# Mutating a minibinder against a Lactobacillaceae UPF0291 protein

Our target was the UPF0291 protein FAM23169_02469 from Lactobacillaceae.

Target sequence, possibly a single domain of the protein: MNEQEKKELQSKISDDVFKELIPRINELAHKAKEEGLTELEKLEQAKLRKKYVAHFRENFKKQIEMMKVYDKNGHEVTPDKVKEVQRHKGLRDD

Starting sequence of the 64-residue minibinder: SDYRPEFPESEETGESKKELDKILKRAKKIHGFSESGFNPALLAIQLSKKEAKKFLKVVDEYLN

Computed backbone of the complex, before any changes:
């Protein structure tokens, strides 16, 4: 991936952490296919993957925390852990 | 919205994310949910019994 391609990819990513991670992850993935990675590059790839997964989980956790879940009959079935988070945020009084 | 990297989904992001994405897609239709942003208001979603059970499993995975 050349410098122009990295700039174009970064311009499409709004998440600051992913903006740093994804261009380099893609660069290493491309290099691995074309010529292979050095030992240091393999370690970097593993580290970046862990950071990507951790940040991905945090983003999804934040979205899950904002959900009220209802069944077909209109009864709330939101998991207790999610209700607890909503109570701490002041979004529920029950 | 976030861009997915070329090195592929792992088990850590695969099946649970796929199920959560289906739930979030339904949520988008109901309340204008933003995939890339935090929504300060509660988002109401309606799930079948089977979907709610899967949601509970995803909650256990992501909120721990």
């Amino acid at each position: 991936m050349n410098e122009q391609e990295k700039k174009e990819l970064q311009s499409k990513i709004s998440d600051d952490v992913f903006k740093e991670l994804i261009p380099r992850i893609n660069e290493l993935a491309h290099k691995a296919k074309e010529e292979g990675l050095t030992e240091l590059e393999k370690l970097e790839q593993a580290k970046l993957r862990k950071k990507y997964v951790a940040h991905f989980r945090e983003n999804f956790k934040k979205q899950i925390e904002m959900m009220k879940v209802y069944d077909k009959n209109g009864h709330e079935v939101t998991p207790d852990k999610v209700k607890e988070v909503q109570r701490h945020k002041g979004l529920r009084d029950d | 919205s976030d861009y997915r990297p070329e090195f592929p989904e792992s088990e850590e992001t695969g099946e649970s994310k796929k199920e959560l994405d289906k739930i979030l897609k339904r949520a988008k239709k109901i309340h204008g949910f933003s995939e890339s942003g935090f929504n300060p208001a509660l988002l109401a979603i309606q799930l079948s019994k089977k979907e709610a059970k899967k949601f509970l499993k995803v909650v256990d995975e992501y909120l721990n």

Every structure and binding outcome here came from a predictive model, and none was measured.

## Ile45→Trp and Gln46→Asp

We began in the binder's strand, with the starting sequence as the working design. Ile45 packed against target Met67 and Val69, and its backbone hydrogen-bonded to those of Lys68 and Tyr70. Binder Gln46 touched target Asp71 and Lys72, bonding to the Asp71 backbone.

With both replaced, the modelled interaction became far weaker, and the mutant had no reliable placement on the target. Tryptophan may have crowded the paired strands, or aspartate may have repelled target Asp71.

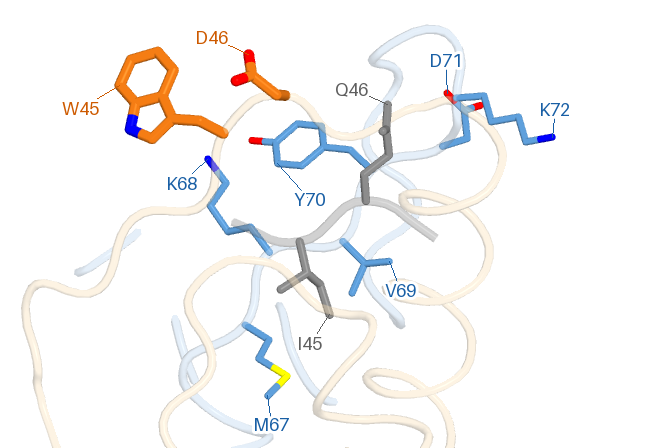
Ile45→Trp and Gln46→Asp overlaid on the working design's pose beside target Met67 through Lys72, with old side chains gray, new ones orange and target residues blue. These views use one predicted model apiece and draw its polar contacts as dashes; a bond that most other predictions lack is treated as absent in the text.

## Glu6→Met and Leu47→Phe

Glu6, in the binder's opening loop, lay against target Asn26 and bonded to it through its own backbone. Binder Leu47, in the strand, touched target Val69 and paired with the Tyr70 backbone.

This mutant interacted much more weakly in the model, leaving no trustworthy contacts to inspect. The lost charge or the bulkier ring could have been responsible.

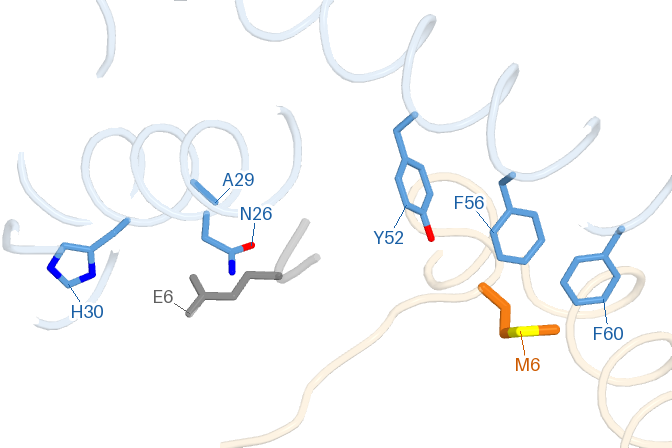
Glu6→Met overlaid on the working design's pose, with target residues including Asn26, Ala29 and His30.

## Leu42→Phe and Ile45→Leu

Leu42, in the loop just before the binder's strand, nestled among target Met66, Lys68, Gln86 and Leu91. It changed together with Ile45, the strand residue resting on target Met67 and Val69.

The modelled interaction weakened sharply, and the binder's position became uncertain. A rigid ring might fit poorly where leucine had sat, but either mutation could have done the damage.

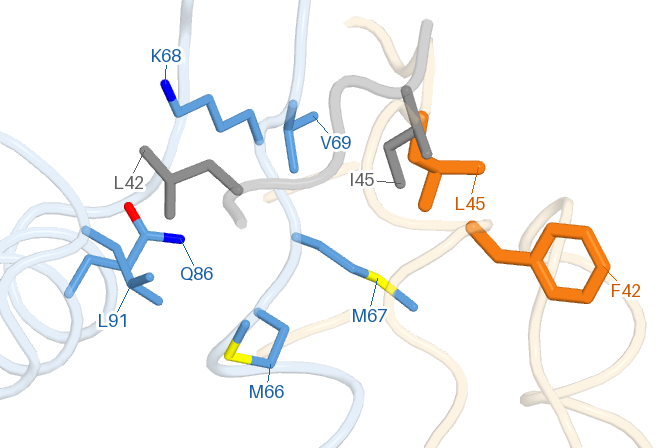
Leu42→Phe and Ile45→Leu with target Met66 through Val69, Gln86 and Leu91.

## Leu42→Lys and Ile45→Leu

The next mutant repeated the strand mutation, this time with lysine replacing the leucine beside target Met66 and Leu91.

Again the predicted interaction was far weaker, with no dependable pose. A charge among greasy side chains can be costly, but both mutants carried Ile45→Leu, so neither gave a clean verdict on position 42.

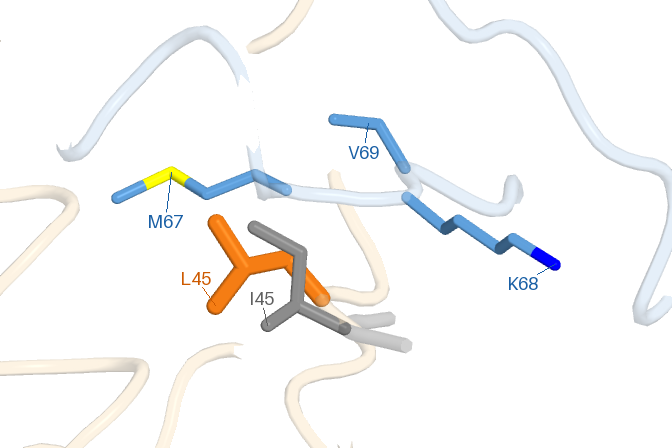
Ile45→Leu, from the mutant also carrying Leu42→Lys, beside target Met67, Lys68 and Val69.

## Leu24→Phe and Ala44→Trp

Leu24, in the binder's first helix, had no steady contact with the target, while Ala44 in the strand touched target Tyr70.

Making both aromatic greatly weakened the modelled interaction. No convincing complex emerged, so we could only suspect crowding, either within the binder or against the target.

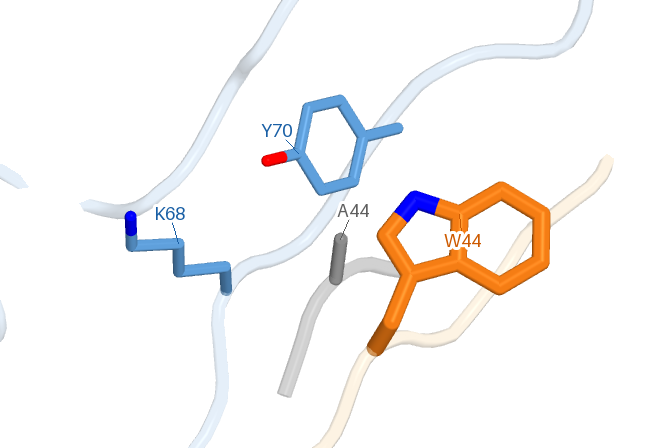
Ala44→Trp beside target Lys68 and Tyr70.

## Ile45→Leu

Then came leucine alone at binder position 45, where isoleucine lay on target Met67 and Val69.

That was enough to make the modelled interaction far weaker and the pose unreliable. Why would an isomer matter so much? Isoleucine branches at the β-carbon, next to the backbone, which favors an extended strand. Leucine branches one carbon farther out and may have supported the pairing less well. This mutation could also account for both earlier results involving Leu42.

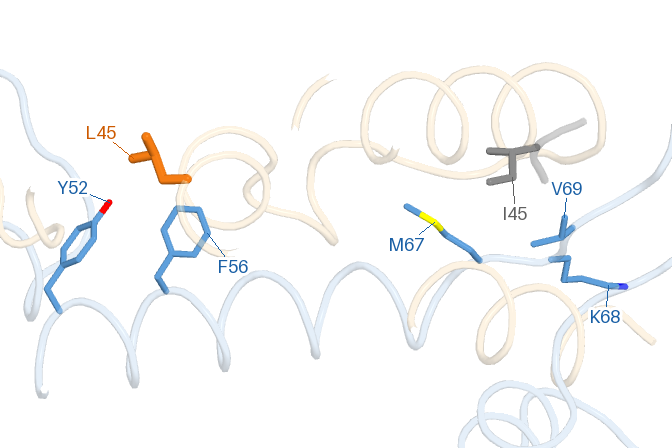
Ile45→Leu overlaid on the working design's pose, with target residues including Met67, Lys68 and Val69.

## Lys18→Glu

This mutation reversed a charge in the binder's first helix, where Lys18 made no lasting contact with the target.

The computed interaction came out much weaker, without a well-defined pose. The contacts offered no explanation, although altered electrostatics within the binder was one possibility.

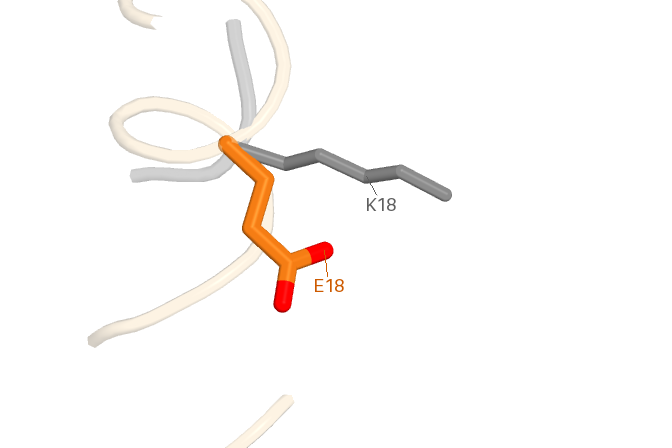
Lys18→Glu, with no target residue near enough to draw.

## Phe7→Arg

Back in the binder's opening loop, Phe7 leaned against target Arg49.

Arginine here weakened the modelled interaction severely, and the binder could not be placed with confidence. Trading a flat hydrophobic ring for a positive charge beside another arginine plausibly cost packing and added repulsion.

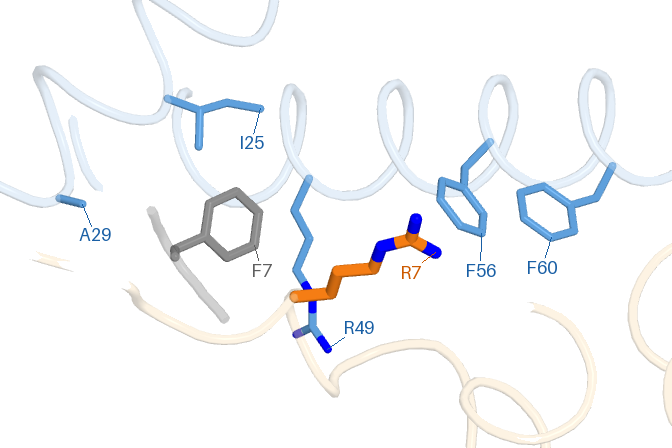
Phe7→Arg overlaid on the working design's pose, with target residues including Ile25, Arg49 and Phe56.

## Ile45→Asn and Ala52→Asn

Asparagine replaced both binder Ile45, beside target Met67 and Val69, and Ala52, a residue of the binder's second helix with no regular target partner.

The result was a far weaker modelled interaction and no credible pose. Asparagine is polar and generally a poor fit for both strands and helices, so either site might have suffered.

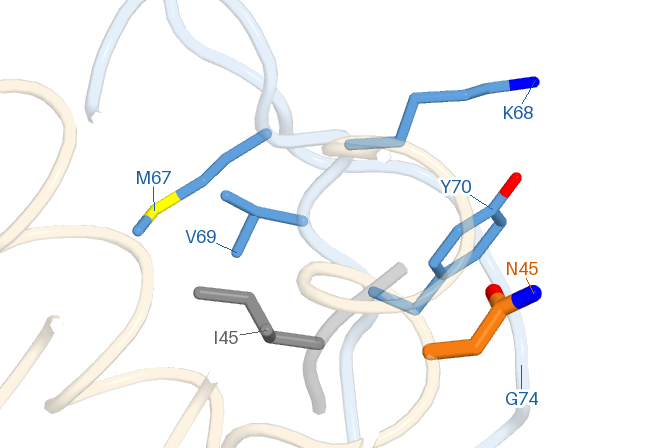
Ile45→Asn overlaid on the working design's pose near target Met67 through Tyr70 and Gly74.

## Thr13→Ile and Ile30→Leu

Thr13 sat in the binder's first helix and Ile30 in the loop beyond it. Neither touched the target consistently.

The modelled interaction got stronger, and this mutant became the working design. The pose shifted: binder Ile13 now packed against target Tyr52, Val53 and Phe56, Leu30 reached target Tyr70, and Ser16 met target Phe60. In exchange, binder Tyr3, Phe33 and Ala44 lost their packing on target Ile13, Gln63 and Tyr70, respectively.

Replacing threonine's hydroxyl with hydrocarbon probably suited that largely aromatic patch on the target's helix. Both new residues gained contacts, though, so the credit belonged to the pair.

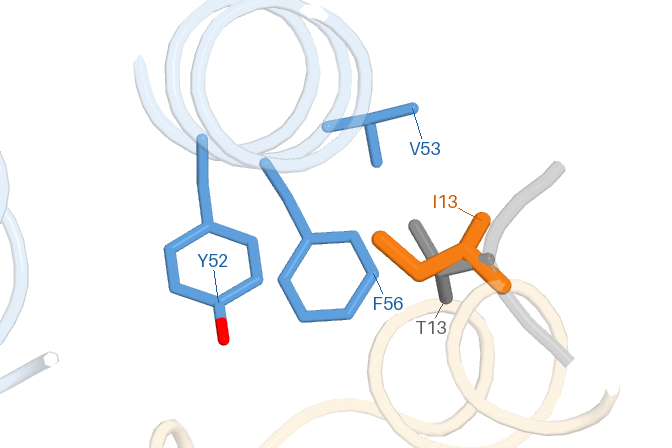
Thr13→Ile with target Tyr52, Val53 and Phe56.

## Pro5→Leu and Glu9→Ile

In the new working design, loop residue Pro5 rested on target Ile22 and Tyr52, while Glu9 in the first helix only grazed target Arg49.

Together these mutations left the predicted interaction far weaker and the pose unresolved. Proline restricts the backbone, so its removal may have loosened the loop, though losing glutamate near an arginine could also have mattered.

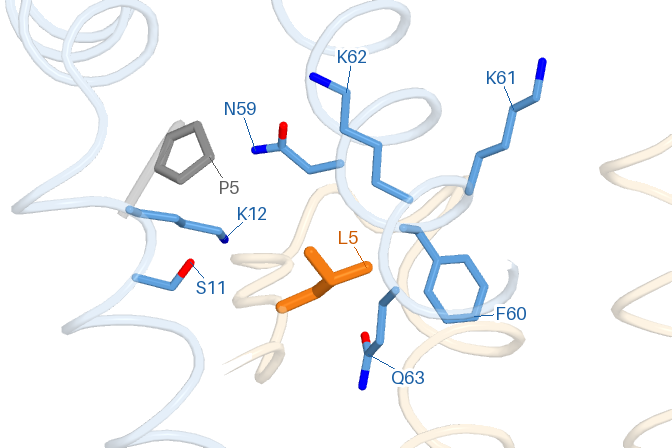
Pro5→Leu overlaid on the working design's pose, with target Ser11, Lys12 and Asn59 through Gln63.

## Ile45→Val

We returned to binder Ile45, which still paired with the backbones of target Lys68 and Tyr70 and packed against Val69.

Valine strengthened the modelled interaction and was carried forward in the working design. The backbone bonds remained, although the packing on target Val69 went. Elsewhere, binder Asp21 gained a hydrogen bond to target Gln63, and binder Phe55 reached target Val82.

Valine keeps the β-branch that leucine, asparagine and tryptophan all lack. A reasonable inference was that this position needed strand-forming shape more than bulk, and that a smaller side chain let other parts of the binder settle.

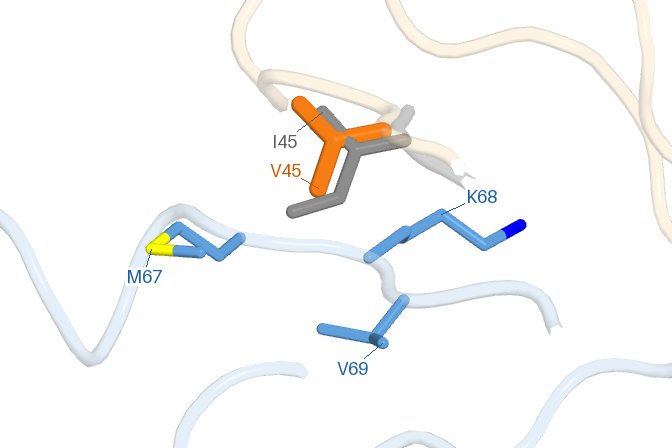
Ile45→Val beside target Met67, Lys68 and Val69.

## Arg4→Leu and Phe7→Ser

In the binder's opening loop, Arg4 brushed target Ile22 and Asn26. Phe7 by now sat among target Ile25, Arg49, Tyr52 and Val53.

The interaction grew weaker in the model. Leu4 packed against target Ile22, but Ser7 scarcely reached target Arg49. Binder Pro5 lost target Tyr52, and Glu6 lost target Asn26, although binder Ala44 and Val45 gained packing on target Tyr70 and Val69. Removing the ring probably cost the loop an anchor, but that mutation was never tested alone.

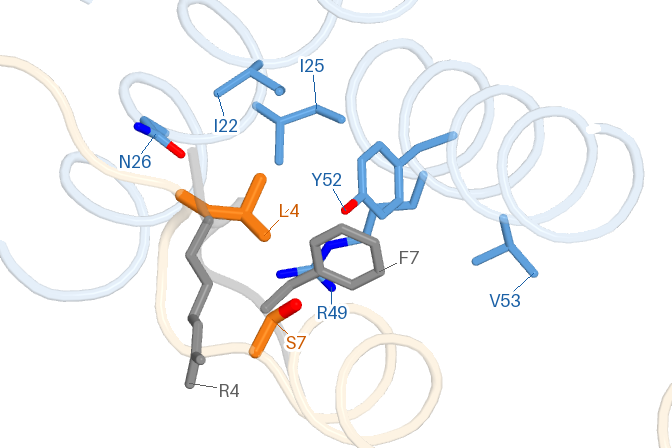
Arg4→Leu and Phe7→Ser with target Ile22, Ile25, Asn26, Arg49, Tyr52 and Val53.

## Leu56→Lys

Leu56, in the binder's second helix, lay against target Pro79.

The modelled interaction was essentially unchanged, and the working design kept leucine. Lysine touched the same proline, presumably because its long hydrocarbon stem could stand in for leucine while its charge stayed exposed.

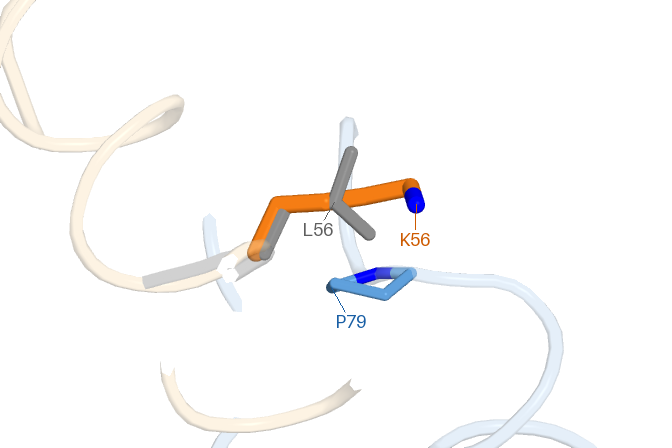
Leu56→Lys beside target Pro79.

## Ala44→Val

At this stage, Ala44 in the binder's strand made only glancing contact with target Lys68 and Tyr70.

Valine gave a weaker modelled interaction. It did pack against both residues, while binder Tyr3 gained a hydrogen bond and packing with target Lys12, and Val45 touched target Val69. However, binder Asp21 lost target Gln63, and Phe55 lost target Val82. Extra bulk on the strand may have eased the helices away from those partners.

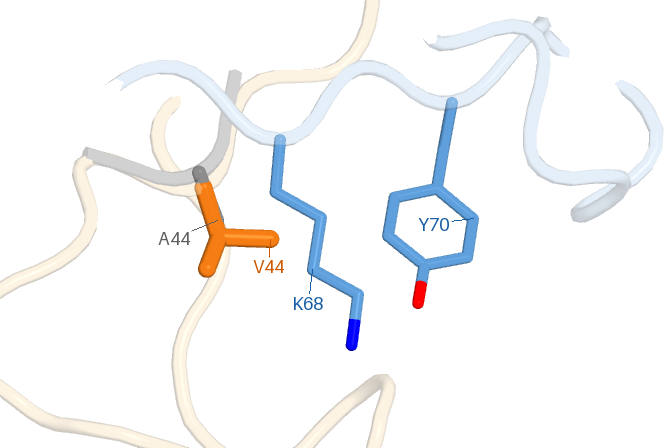
Ala44→Val with target Lys68 and Tyr70.

## Asn39→Lys and Val45→Leu

Binder Asn39 hydrogen-bonded from a loop to the backbone of target Leu91, and Val45 paired with target Lys68 and Tyr70.

A much weaker predicted interaction followed, with no clear placement. That echoed the earlier leucine mutants at position 45, so we could infer little about Lys39.

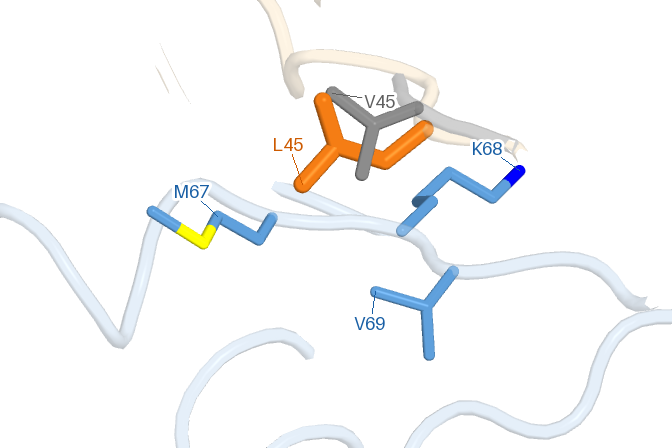
Val45→Leu beside target Met67, Lys68 and Val69.

## Glu51→Asp

Glu51, in the binder's second helix, had no persistent target contact.

Shortening it by one carbon weakened the modelled interaction. Asp51 found no partner on the target either. Binder Leu20 and Val45 gained packing on target Gln63 and Val69, while binder Asp21 and Phe55 again lost target Gln63 and Val82. Aspartate's lower preference for helices might have acted indirectly, but local contacts did not explain the result.

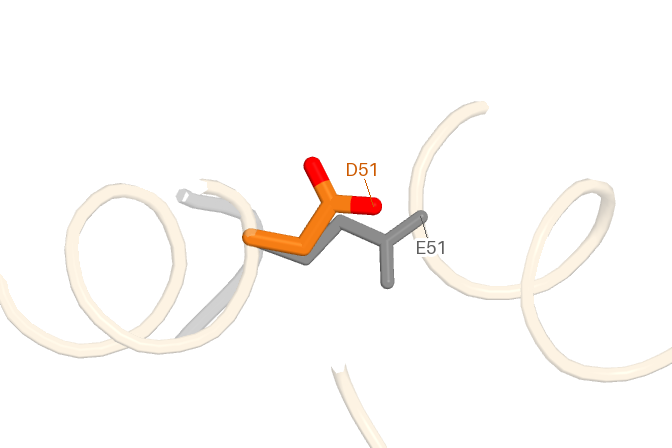
Glu51→Asp, with no target residue within drawing distance.

## Ala41→Glu

Ala41, in the loop leading to the binder's strand, lightly touched target Met66 and Leu91.

Predicted strength stayed about level, and the mutation was not kept. Glu41 packed against target Leu91, while binder Tyr3 lost target Leu9. The site apparently had room for a longer, charged side chain without rewarding it.

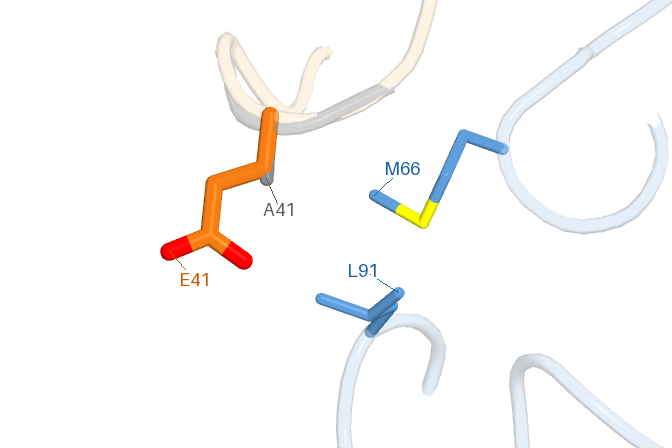
Ala41→Glu with target Met66 and Leu91.

## Leu43→Asp

Leu43, in the binder's strand, formed backbone hydrogen bonds with target Met66 and Lys68.

With aspartate, the modelled interaction became far weaker, even though those bonds survived. Binder Tyr3 lost target Leu9 and Asp21 lost target Gln63, while Val45 gained target Val69. Aspartate is a poor strand former, and its charge may have been unwelcome near the target's methionines.

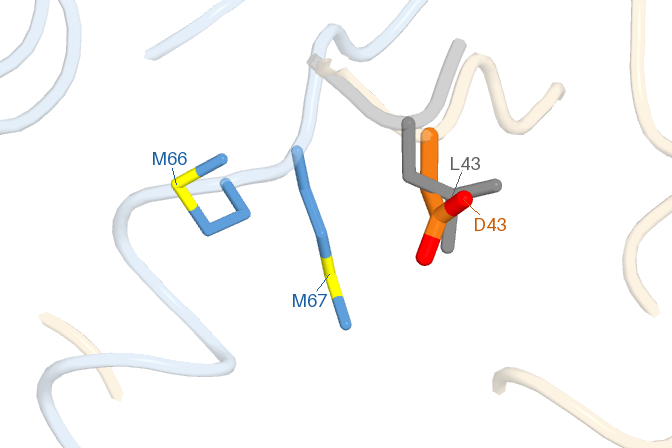
Leu43→Asp beside target Met66 and Met67.

## Thr13→Ile, Ile30→Leu and Ile45→Val together

The best design overall carried these three mutations. Its modelled interaction was far stronger than the starting design's, and its interface was predicted with confidence.

Final sequence: SDYRPEFPESEEIGESKKELDKILKRAKKLHGFSESGFNPALLAVQLSKKEAKKFLKVVDEYLN

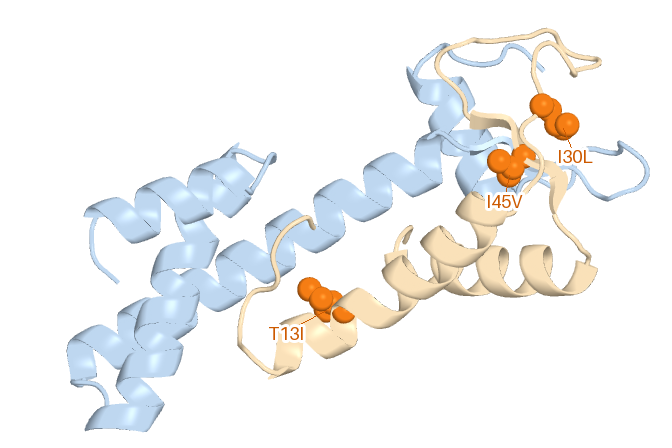
The whole final complex, with the target pale blue, the binder pale orange and the side chains from Thr13→Ile, Ile30→Leu and Ile45→Val as orange spheres.

So what did this target want? The predictions favored a binder strand whose positions 43, 45 and 47 paired with the backbones of target Met66, Lys68 and Tyr70. Position 45 did best with a β-branched side chain, valine ahead of isoleucine. Alanine was preferred to valine at 44, and leucine to aspartate at 43.

They also favored hydrophobic cover for the target's helices. Binder Phe7 and Ile13 shared target Tyr52 and Val53, with Pro5 against target Ile22. Binder Phe55, Tyr62 and Leu63 gathered around target Ile64, though they were never varied. Nearer the strand, binder Leu30 covered target Tyr70 and Leu42 met target Met66. Among polar contacts, the bond from binder Asp21 to target Gln63 appeared with a gain in predicted strength and vanished in several weaker mutants.

New charges were tolerated at binder positions 41 and 56. The predictions argued against leucine at 45, arginine at 7, glutamate at 18 and aspartate at 43 or 51, and against adding bulk to the strand for local packing at the expense of contacts elsewhere.